The surface this nanobody covers is a patch of strands and adjoining loops on a cupin type-2 domain-containing protein from Actinomycetes. It includes a pocket lined with aromatic and polar side chains, with hydrophobic and acidic residues around it.

Target sequence: MSVVVRPVVHGMHGARFESFVAPSRGSAELCAWRTVLESEQIGTAHRVDREEVFLVLTGGPECELDGRRHTLAAGSVVHVPAGSRVRLDNPGSAEATVWVTAPAGLTAVTDSGETITPPWAR

Starting nanobody (VHH): ELQLVESGGGLVQAGGSLTVSCAASGFTFDNYTDHWSRQAPGKERELVATITAGGRLKYADTVKGRFTISRDNAKNTLYLQMNSLKPEDTAMYYCARVIVLHGPIEYWGQGTQVTVSG

Predicted structure:
């Protein structure tokens, strides 16, 4: 485990995440975090202003991207273009874990037009 | 403006019952995980009850069988019905709403005080 970054863990009911790389921890250009989705967790649809890459580590989450649903498995990679509408769900009975890499400073816009500056990307 | 406002707290005798409410306004997302937490003086905030976006209910061991969380989506209101109250249930009760955008975003209310005497 090379230069190993210990995560900052943020626990929430229904989801939690482990932030590994973020500007608040000294990165200049990248964020990286691991999202843990509990069984039957439903995400929130949103658009991000910067592109994202998802890598499924465990489980069988589903991704709705620009109106199409994709059933994923461990090893699946999803490229989310900037401005795409995305939602990440875990319909299964087991936890799903997804690695996310994105540019630092991304913001999200919900379907209602609200802009959110995620704390785990800062 | 997104707001969560708790109400219904008050003084109640041990063995009694009380329902606290949380009115949500300004939320236009498609799914929420909601929970009640409480904080007694000098202690850390602790999770009491959760209702997930999918409708699953979870409770802290200390309140199982006595407390019931529910949600009325048409009224945008979260409830905590508390029965068989004990003095150790005395705390400020907070509601919280969570949305998941690849990681969670939490919104919190200001709290309502529940005091159990006797």
């Amino acid at each position: 485990m090379s230069v190993v970054v210990r995560p900052v863990v943020h626990g929430m009911h229904g989801a939690r995440f482990e932030s590994f790389v973020a500007p608040s921890r000294g990165s200049a250009e990248l964020c990286a975090w691991r999202t843990v989705l509990e069984s039957e967790q439903i995400g929130t649809a949103h658009r991000v202003d910067r592109e994202e890459v998802f890598l499924v580590l465990t489980g069988g989450p589903e991704c709705e991207l620009d109106g199409r649903r994709h059933t994923l498995a461990a090893g699946s990679v999803v490229h989310v273009p900037a401005g795409s509408r995305v939602r990440l769900d875990n319909p299964g009975s087991a936890e799903a874990t997804v690695w996310v890499t994105a540019p630092a400073g991304l913001t999200a816009v919900t379907d209602s037009g609200e802009t959110i500056t995620p704390p785990w990307a800062r | 403006e997104l707001q969560l406002v708790e109400s219904g707290g008050g003084l109640v005798q041990a063995g009694g019952s009380l329902t606290v409410s949380c009115a949500a306004s300004g939320f236009t997302f498609d799914n929420y995980t909601d929970h009640w937490s409480r904080q007694a003086p000098g202690k850390e905030r602790e999770l009491v009850a959760t209702i997930t976006a999918g409708g699953r209910l979870k409770y802290a061991d200390t309140v199982k069988g006595r407390f019931t969380i529910s949600r009325d989506n048409a009224k945008n209101t979260l409830y905590l019905q508390m029965n068989s109250l004990k003095p150790e249930d005395t705390a400020m009760y907070y509601c919280a709403r969570v949305i998941v955008l690849h990681g969670p975003i939490e919104y919190w209310g200001q709290g309502t005080q529940v005091t159990v005497s006797g």

All structures and binding effects here are computed, not measured. Numbering runs sequentially along each chain, with no antibody scheme.

In the starting model, the binder's CDR3 puts H102 in the pocket formed by target W33, H46, E52 and F54. CDR1 rests against target I42, T44 and T110, while R56 and K58 in CDR2 form salt bridges with target E40 and E38. Each round makes replacements in the parent, meaning the best binder so far, and is compared with it.

Round 1 combines F29→T in CDR1 with P104→I in CDR3, and the variant is a poorer predicted binder. In the parent, F29 lies against target T44, T110 and I116, and P104 against target M12, R16 and F17. The variant cannot be placed reliably. Losing aromatic surface or the proline's restraint on the loop could each be responsible.

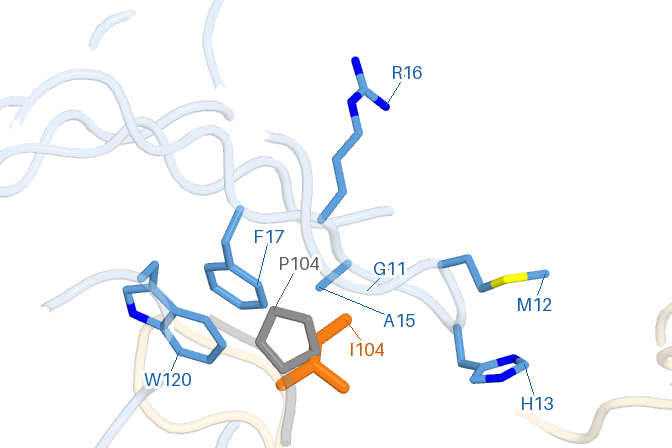
P104→I near target M12, R16 and F17, with the old side chain in gray, the new one in orange and target residues in blue. Throughout, dashed lines are the polar contacts of just the one model drawn; only those that persist from model to model count as bonds in the text.

Round 2 makes T28→N and F29→R in CDR1, and the pair underperforms in silico. Binder T28 normally hydrogen-bonds to target S112, next to the surface covered by F29. No dependable arrangement emerges for the new residues, though a charged arginine seems an awkward substitute for a ring resting on threonine and isoleucine side chains.

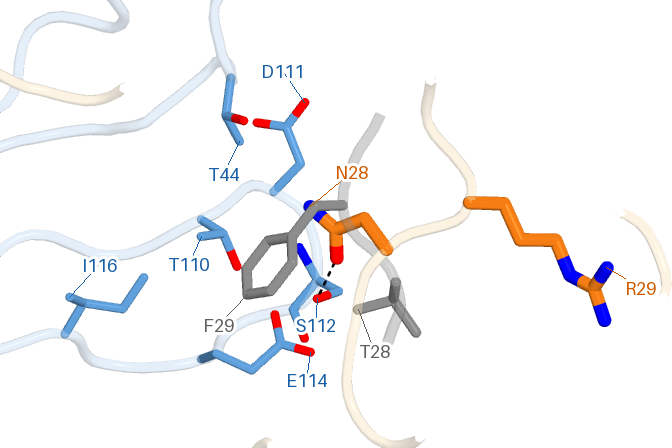
T28→N and F29→R beside target T44, T110, S112 and I116.

In round 3, I99→T and L101→S in CDR3 make the modelled interaction weaker. Both original residues touch target T44, and L101 also reaches target H46 and I116. Small polar side chains would plausibly leave that surface poorly covered, but the variant's position is too uncertain to confirm this.

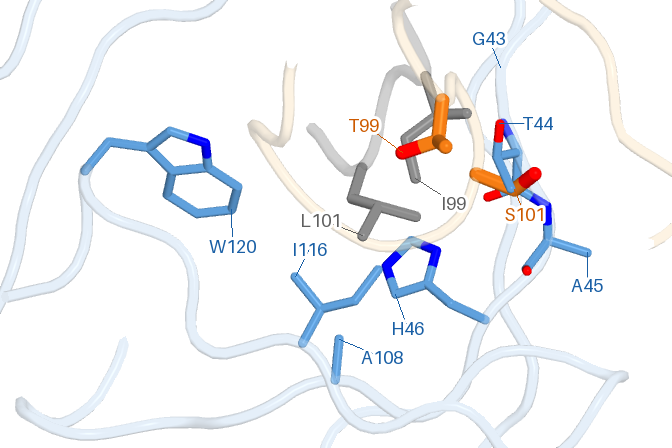
I99→T and L101→S, overlaid on the parent's pose, with target T44, H46 and I116.

Round 4 tries V98→A and Y107→H at the ends of CDR3, and comes out behind in the prediction. Binder V98 has no consistent contact with the target, and Y107 only grazes target I116. With no reliable model of the variant complex, contacts do not explain the loss. These residues may help support the loop's shape.

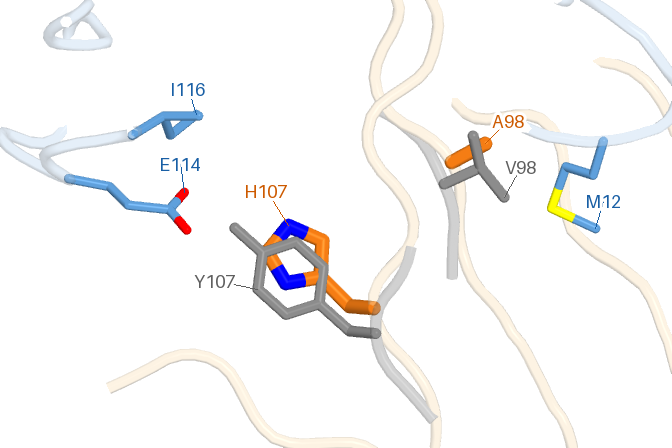
V98→A and Y107→H with target M12, E114 and I116.

With L101→F and P104→F in round 5, the modelled interaction gets weaker. The parent's leucine fits among target T44, H46 and I116, and its proline sits by target M12, R16 and F17. The variant finds no convincing fit. Both replacements are hydrophobic, so the trouble may be ring size or altered loop geometry.

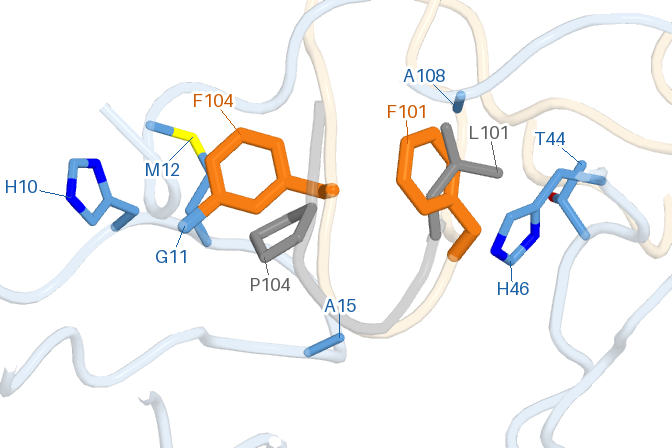
L101→F and P104→F near target M12, A15, T44 and H46.

Round 6 pairs T50→Y in CDR2 with P104→M, and predicted binding stays about level. The tyrosine reaches target G14, where threonine had no regular partner. Methionine keeps the contacts with target R16 and F17 while trading M12 for A15. Elsewhere, binder H102 picks up target V86, but binder D30 approaches the like-charged target D111, which may offset any benefit. Neither replacement is kept.

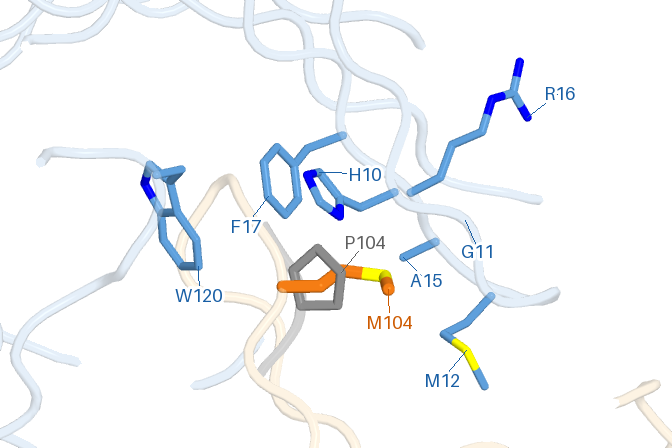
P104→M among target M12, A15, R16 and F17.

Round 7, T50→Q with I99→T, gives a poorer predicted binder. Of the two original residues, only I99 has a steady target contact, with T44, and the variant cannot be positioned with confidence. Both variants containing I99→T have now fallen behind, which suggests the isoleucine is useful, although neither tests it alone.

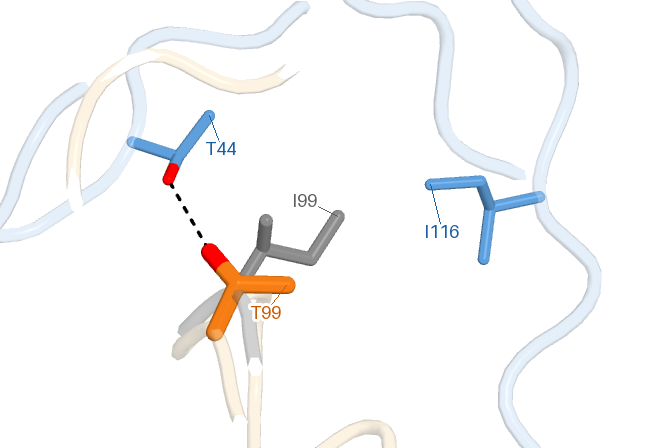
I99→T beside target T44 and I116.

Round 8 introduces T33→H in CDR1 together with L101→S, and the variant underperforms in silico. Binder T33 only brushes target H13 and Q41, whereas L101 is well seated against target T44, H46 and I116. The new contacts are unresolved. As in round 3, losing the leucine is a reasonable suspect, but the bulkier histidine could also matter.

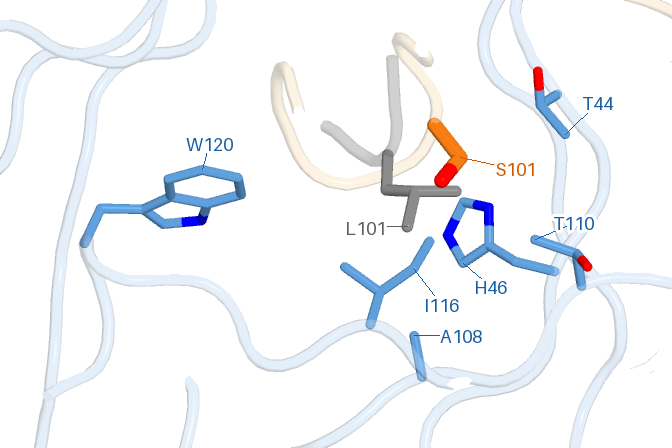
L101→S with target T44, H46, I116 and W120.

In round 9, R56→K in CDR2 and G103→F in CDR3 come out behind in the prediction. The parent's R56 pairs with target E40, and G103 lies just within reach of target F17, T35 and W120. There is no trustworthy placement for the variant. Lysine retains the charge, so a ring crowding the glycine's position looks the likelier problem, though the two effects are not separated.

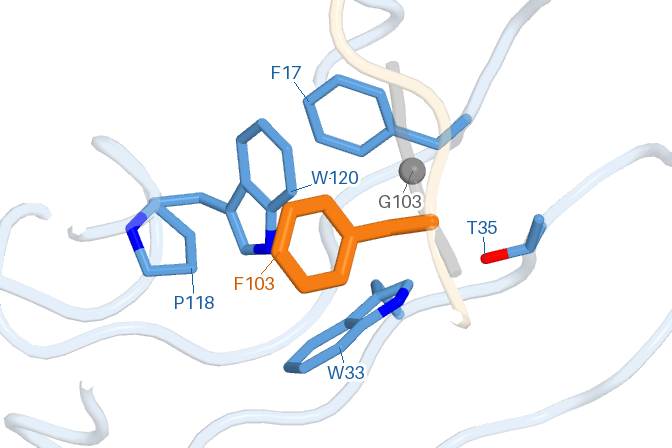
G103→F among target F17, W33, T35 and W120.

Round 10 makes V100→Y and L101→I in CDR3, and the modelled interaction gets much stronger. Tyrosine keeps the valine's contact with target Q41 and its backbone hydrogen bond with target T44, but drops the contact with G43. Isoleucine touches the same target residues as leucine did.

The wider interface shifts too. Framework R45 and W108 gain contact with target M12, while binder F29 leaves target T44 and binder I105 leaves target P119. Binder D30 loses its salt bridge to target R87 and comes near target D111. The local contacts do not explain so large a gain, which may reflect a different seating of the nanobody. Both replacements pass into the new parent.

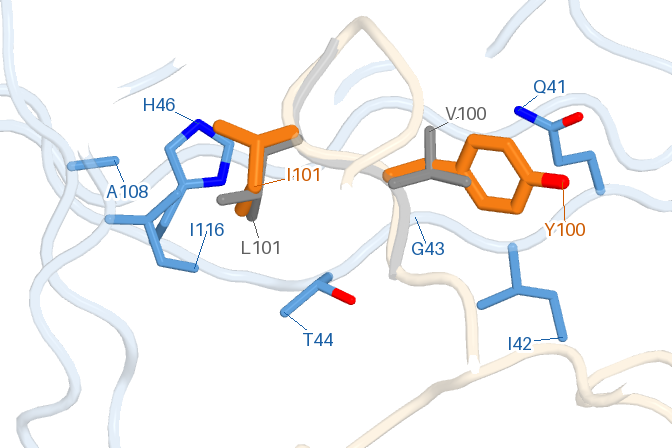
V100→Y and L101→I along target Q41, G43, T44, H46 and I116.

Round 11 tests Y100→H alone, with essentially no change in predicted binding. Histidine preserves the backbone bond to target T44 and the contact with Q41, adds a hydrogen bond to Q41 and touches target A15. Meanwhile, binder H102 loses its hydrogen bond to target H46. Either polar aromatic ring appears to suit this position, and the parent keeps Y100.

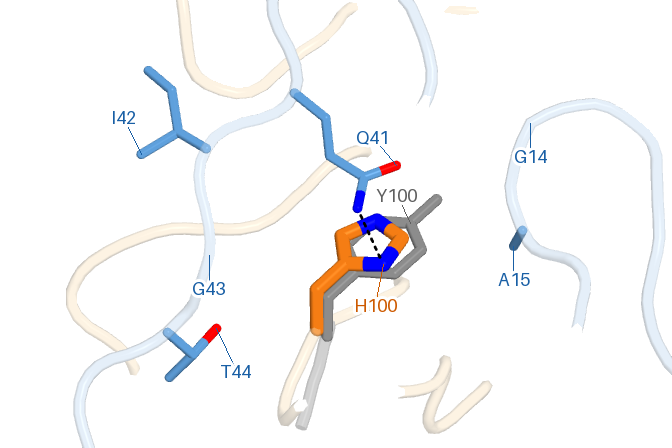
Y100→H near target A15, Q41 and T44.

Round 12 combines I101→L with E106→L in CDR3, and the result is about even with the parent in silico. Leucine at 101 retains target H46 and I116 and exchanges T44 for W120. At 106, the glutamate's contact with target G11 and its hydrogen bond to the M12 backbone give way to glancing contacts. The changes could be individually neutral or could cancel, and neither is kept. Since restoring leucine here does not erase the gain of round 10, Y100 looks the more likely source of that gain.

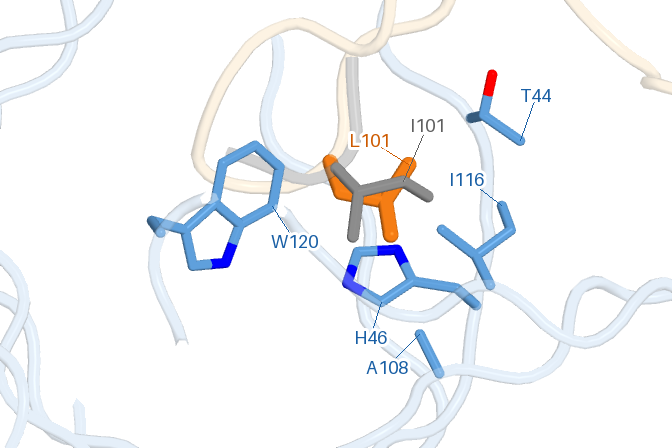
I101→L between target T44, H46, I116 and W120.

In round 13, N31→I in CDR1 and P104→V yield a poorer predicted binder. Isoleucine keeps the contact with target I42 and a backbone hydrogen bond to T44, but cannot reproduce the asparagine's side-chain bond to the target G43 backbone. Valine touches target A15 and R16 as well as F17. That added packing may fail to repay the lost hydrogen bond or the proline's rigidity.

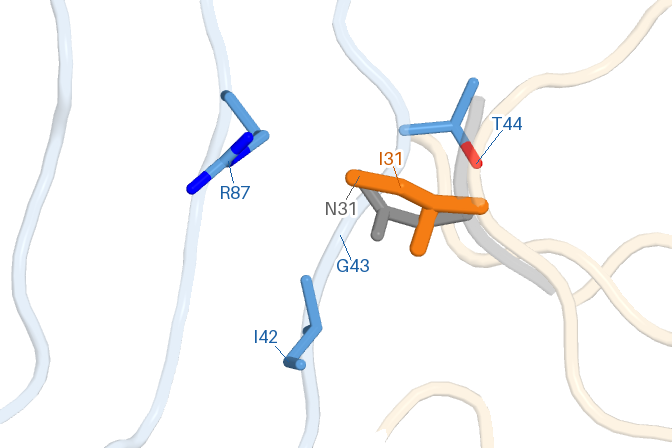
N31→I beside target I42, G43 and T44.

Round 14 makes the single CDR3 replacement H102→S, which outperforms the parent in silico. Histidine hydrogen-bonds to target H46 and E52, lies against F54 and V86, and bonds through its backbone to target W33 and T35. In this round's model, serine simply rests against W33.

The gain belongs to this replacement, yet the reduced contacts do not account for it. One possibility is that burying histidine in the pocket costs more in strain or lost hydration than its bonds return. S102 is carried forward.

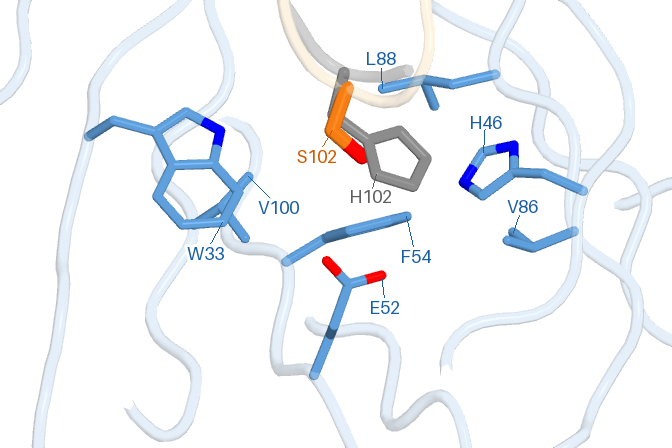
H102→S amid target W33, H46, E52, F54 and V86.

Round 15 brings A53→T in CDR2 together with I101→L, and comes out ahead in the prediction. Threonine makes lighter contact with target I42 than alanine did. Leucine keeps target H46, I116 and W120, which isoleucine touches in this parent, and adds T44. Binder I105 also gains target P118 and P119. Better CDR3 packing is a plausible cause, but the same leucine was part of a neutral pair in round 12, so the accompanying replacement or the S102 background may matter. Both changes join the parent.

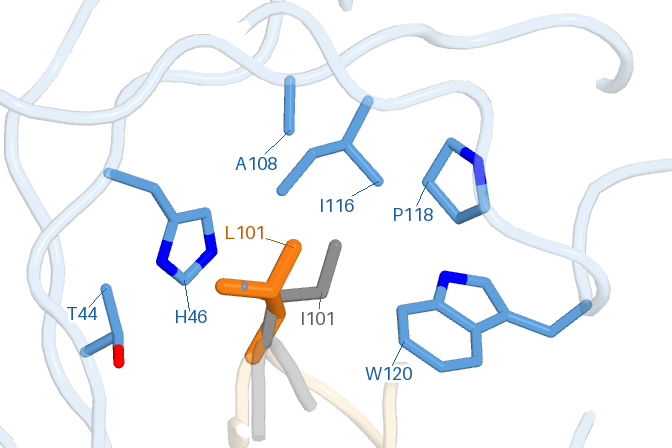
I101→L with target T44, H46, I116, P118 and W120.

With Y100→S and S102→R in round 16, the modelled interaction gets much weaker. Serine at 100 keeps the backbone bond to target T44 and hydrogen-bonds to Q41, but loses target A15. In the current parent, S102 touches target W33 and W120, hydrogen-bonds to E52 and makes backbone bonds to W33 and T35. Arginine extends to the target's F54, V86 and V100, bonds to H46 and forms a salt bridge with E52, while losing the T35 bond. Burying a large charged group may be costly despite those contacts, and removing the ring at 100 may contribute.

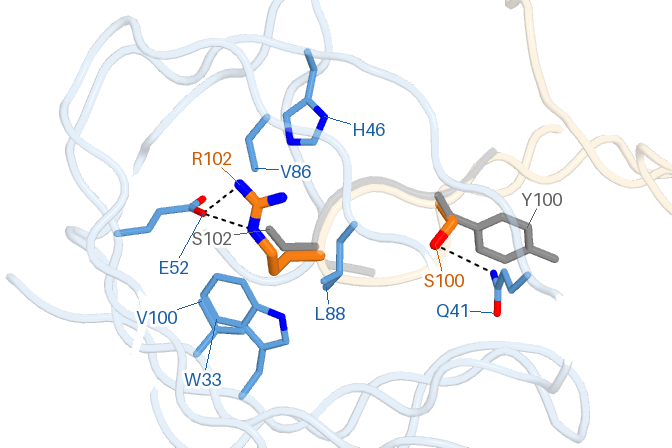
Y100→S and S102→R with target W33, Q41, H46, E52 and V86.

Round 17 tries K58→R in CDR2 and P104→R, and the pair underperforms in silico. Binder position 58 switches its salt bridge from target E38 to E40. The arginine at 104 takes over E38 and gives up the proline's contacts with target R16 and F17. Contacts around target E114 also rearrange. The new charge pairing seems a poor trade for the original packing, and the parent stands.

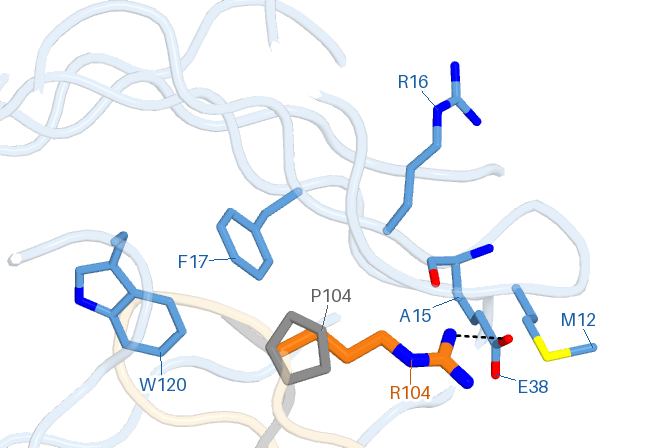
P104→R near target R16, F17 and E38.

Round 18 pairs Y100→D with E106→K, giving a far poorer predicted binder. The parent's Y100 covers target A15 and Q41, while E106 only skims target G11 and M12. The variant has no credible bound arrangement. Exchanging a broad ring for a short charged group is a plausible cause, although the charge reversal at 106 cannot be excluded.

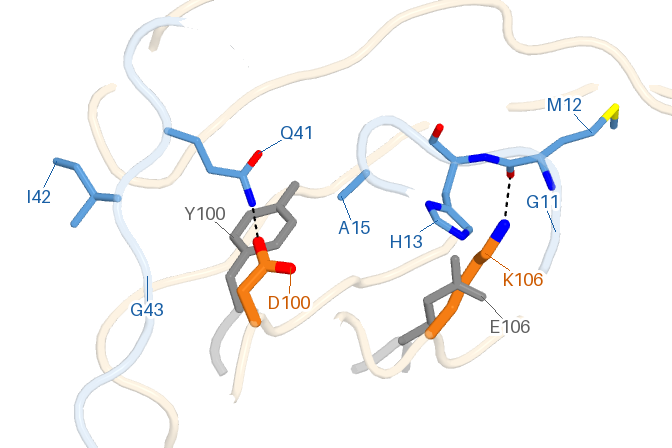
Y100→D and E106→K near target G11, M12, A15 and Q41.

The best design overall is the one from round 15, a far better predicted binder than the start, with a confidently modelled interface. It differs from the start by A53→T, V100→Y and H102→S, with position 101 back at leucine.

Its sequence: ELQLVESGGGLVQAGGSLTVSCAASGFTFDNYTDHWSRQAPGKERELVATITTGGRLKYADTVKGRFTISRDNAKNTLYLQMNSLKPEDTAMYYCARVIYLSGPIEYWGQGTQVTVSG

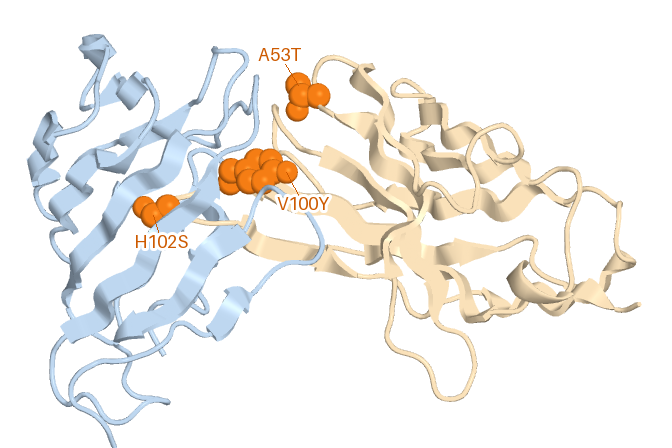
The whole final complex, with the target in pale blue, the binder in pale orange and the side chains that differ from the start as orange spheres.

For this target, the predictions favor an interface centered on CDR3. Binder position 100 does best with a polar aromatic ring, tyrosine or histidine, over target A15 and Q41, with its backbone paired to T44. Position 101 suits a branched aliphatic side chain against target H46, I116 and W120. At 102, a small serine is preferred to histidine, even though it fills less of the pocket. Binder P104 covers target R16 and F17, and binder I105 covers target I116 and the stretch from P118 to W120.

Around that core, the favored design keeps F29 against target T110 and E114, hydrogen bonds from T28 and N31 to target S112 and G43, and positive charges at 56 and 58 facing target E40 and E38. Binder H35 and W108 both lie against target M12.

The predictions argue against small polar residues at binder positions 99 to 101, arginine at 102 or 104, phenylalanine at 101, 103 or 104, and removal of the F29 ring or the N31 amide. All of these warnings come from paired replacements, so each is less certain than the preference for serine over histidine at 102.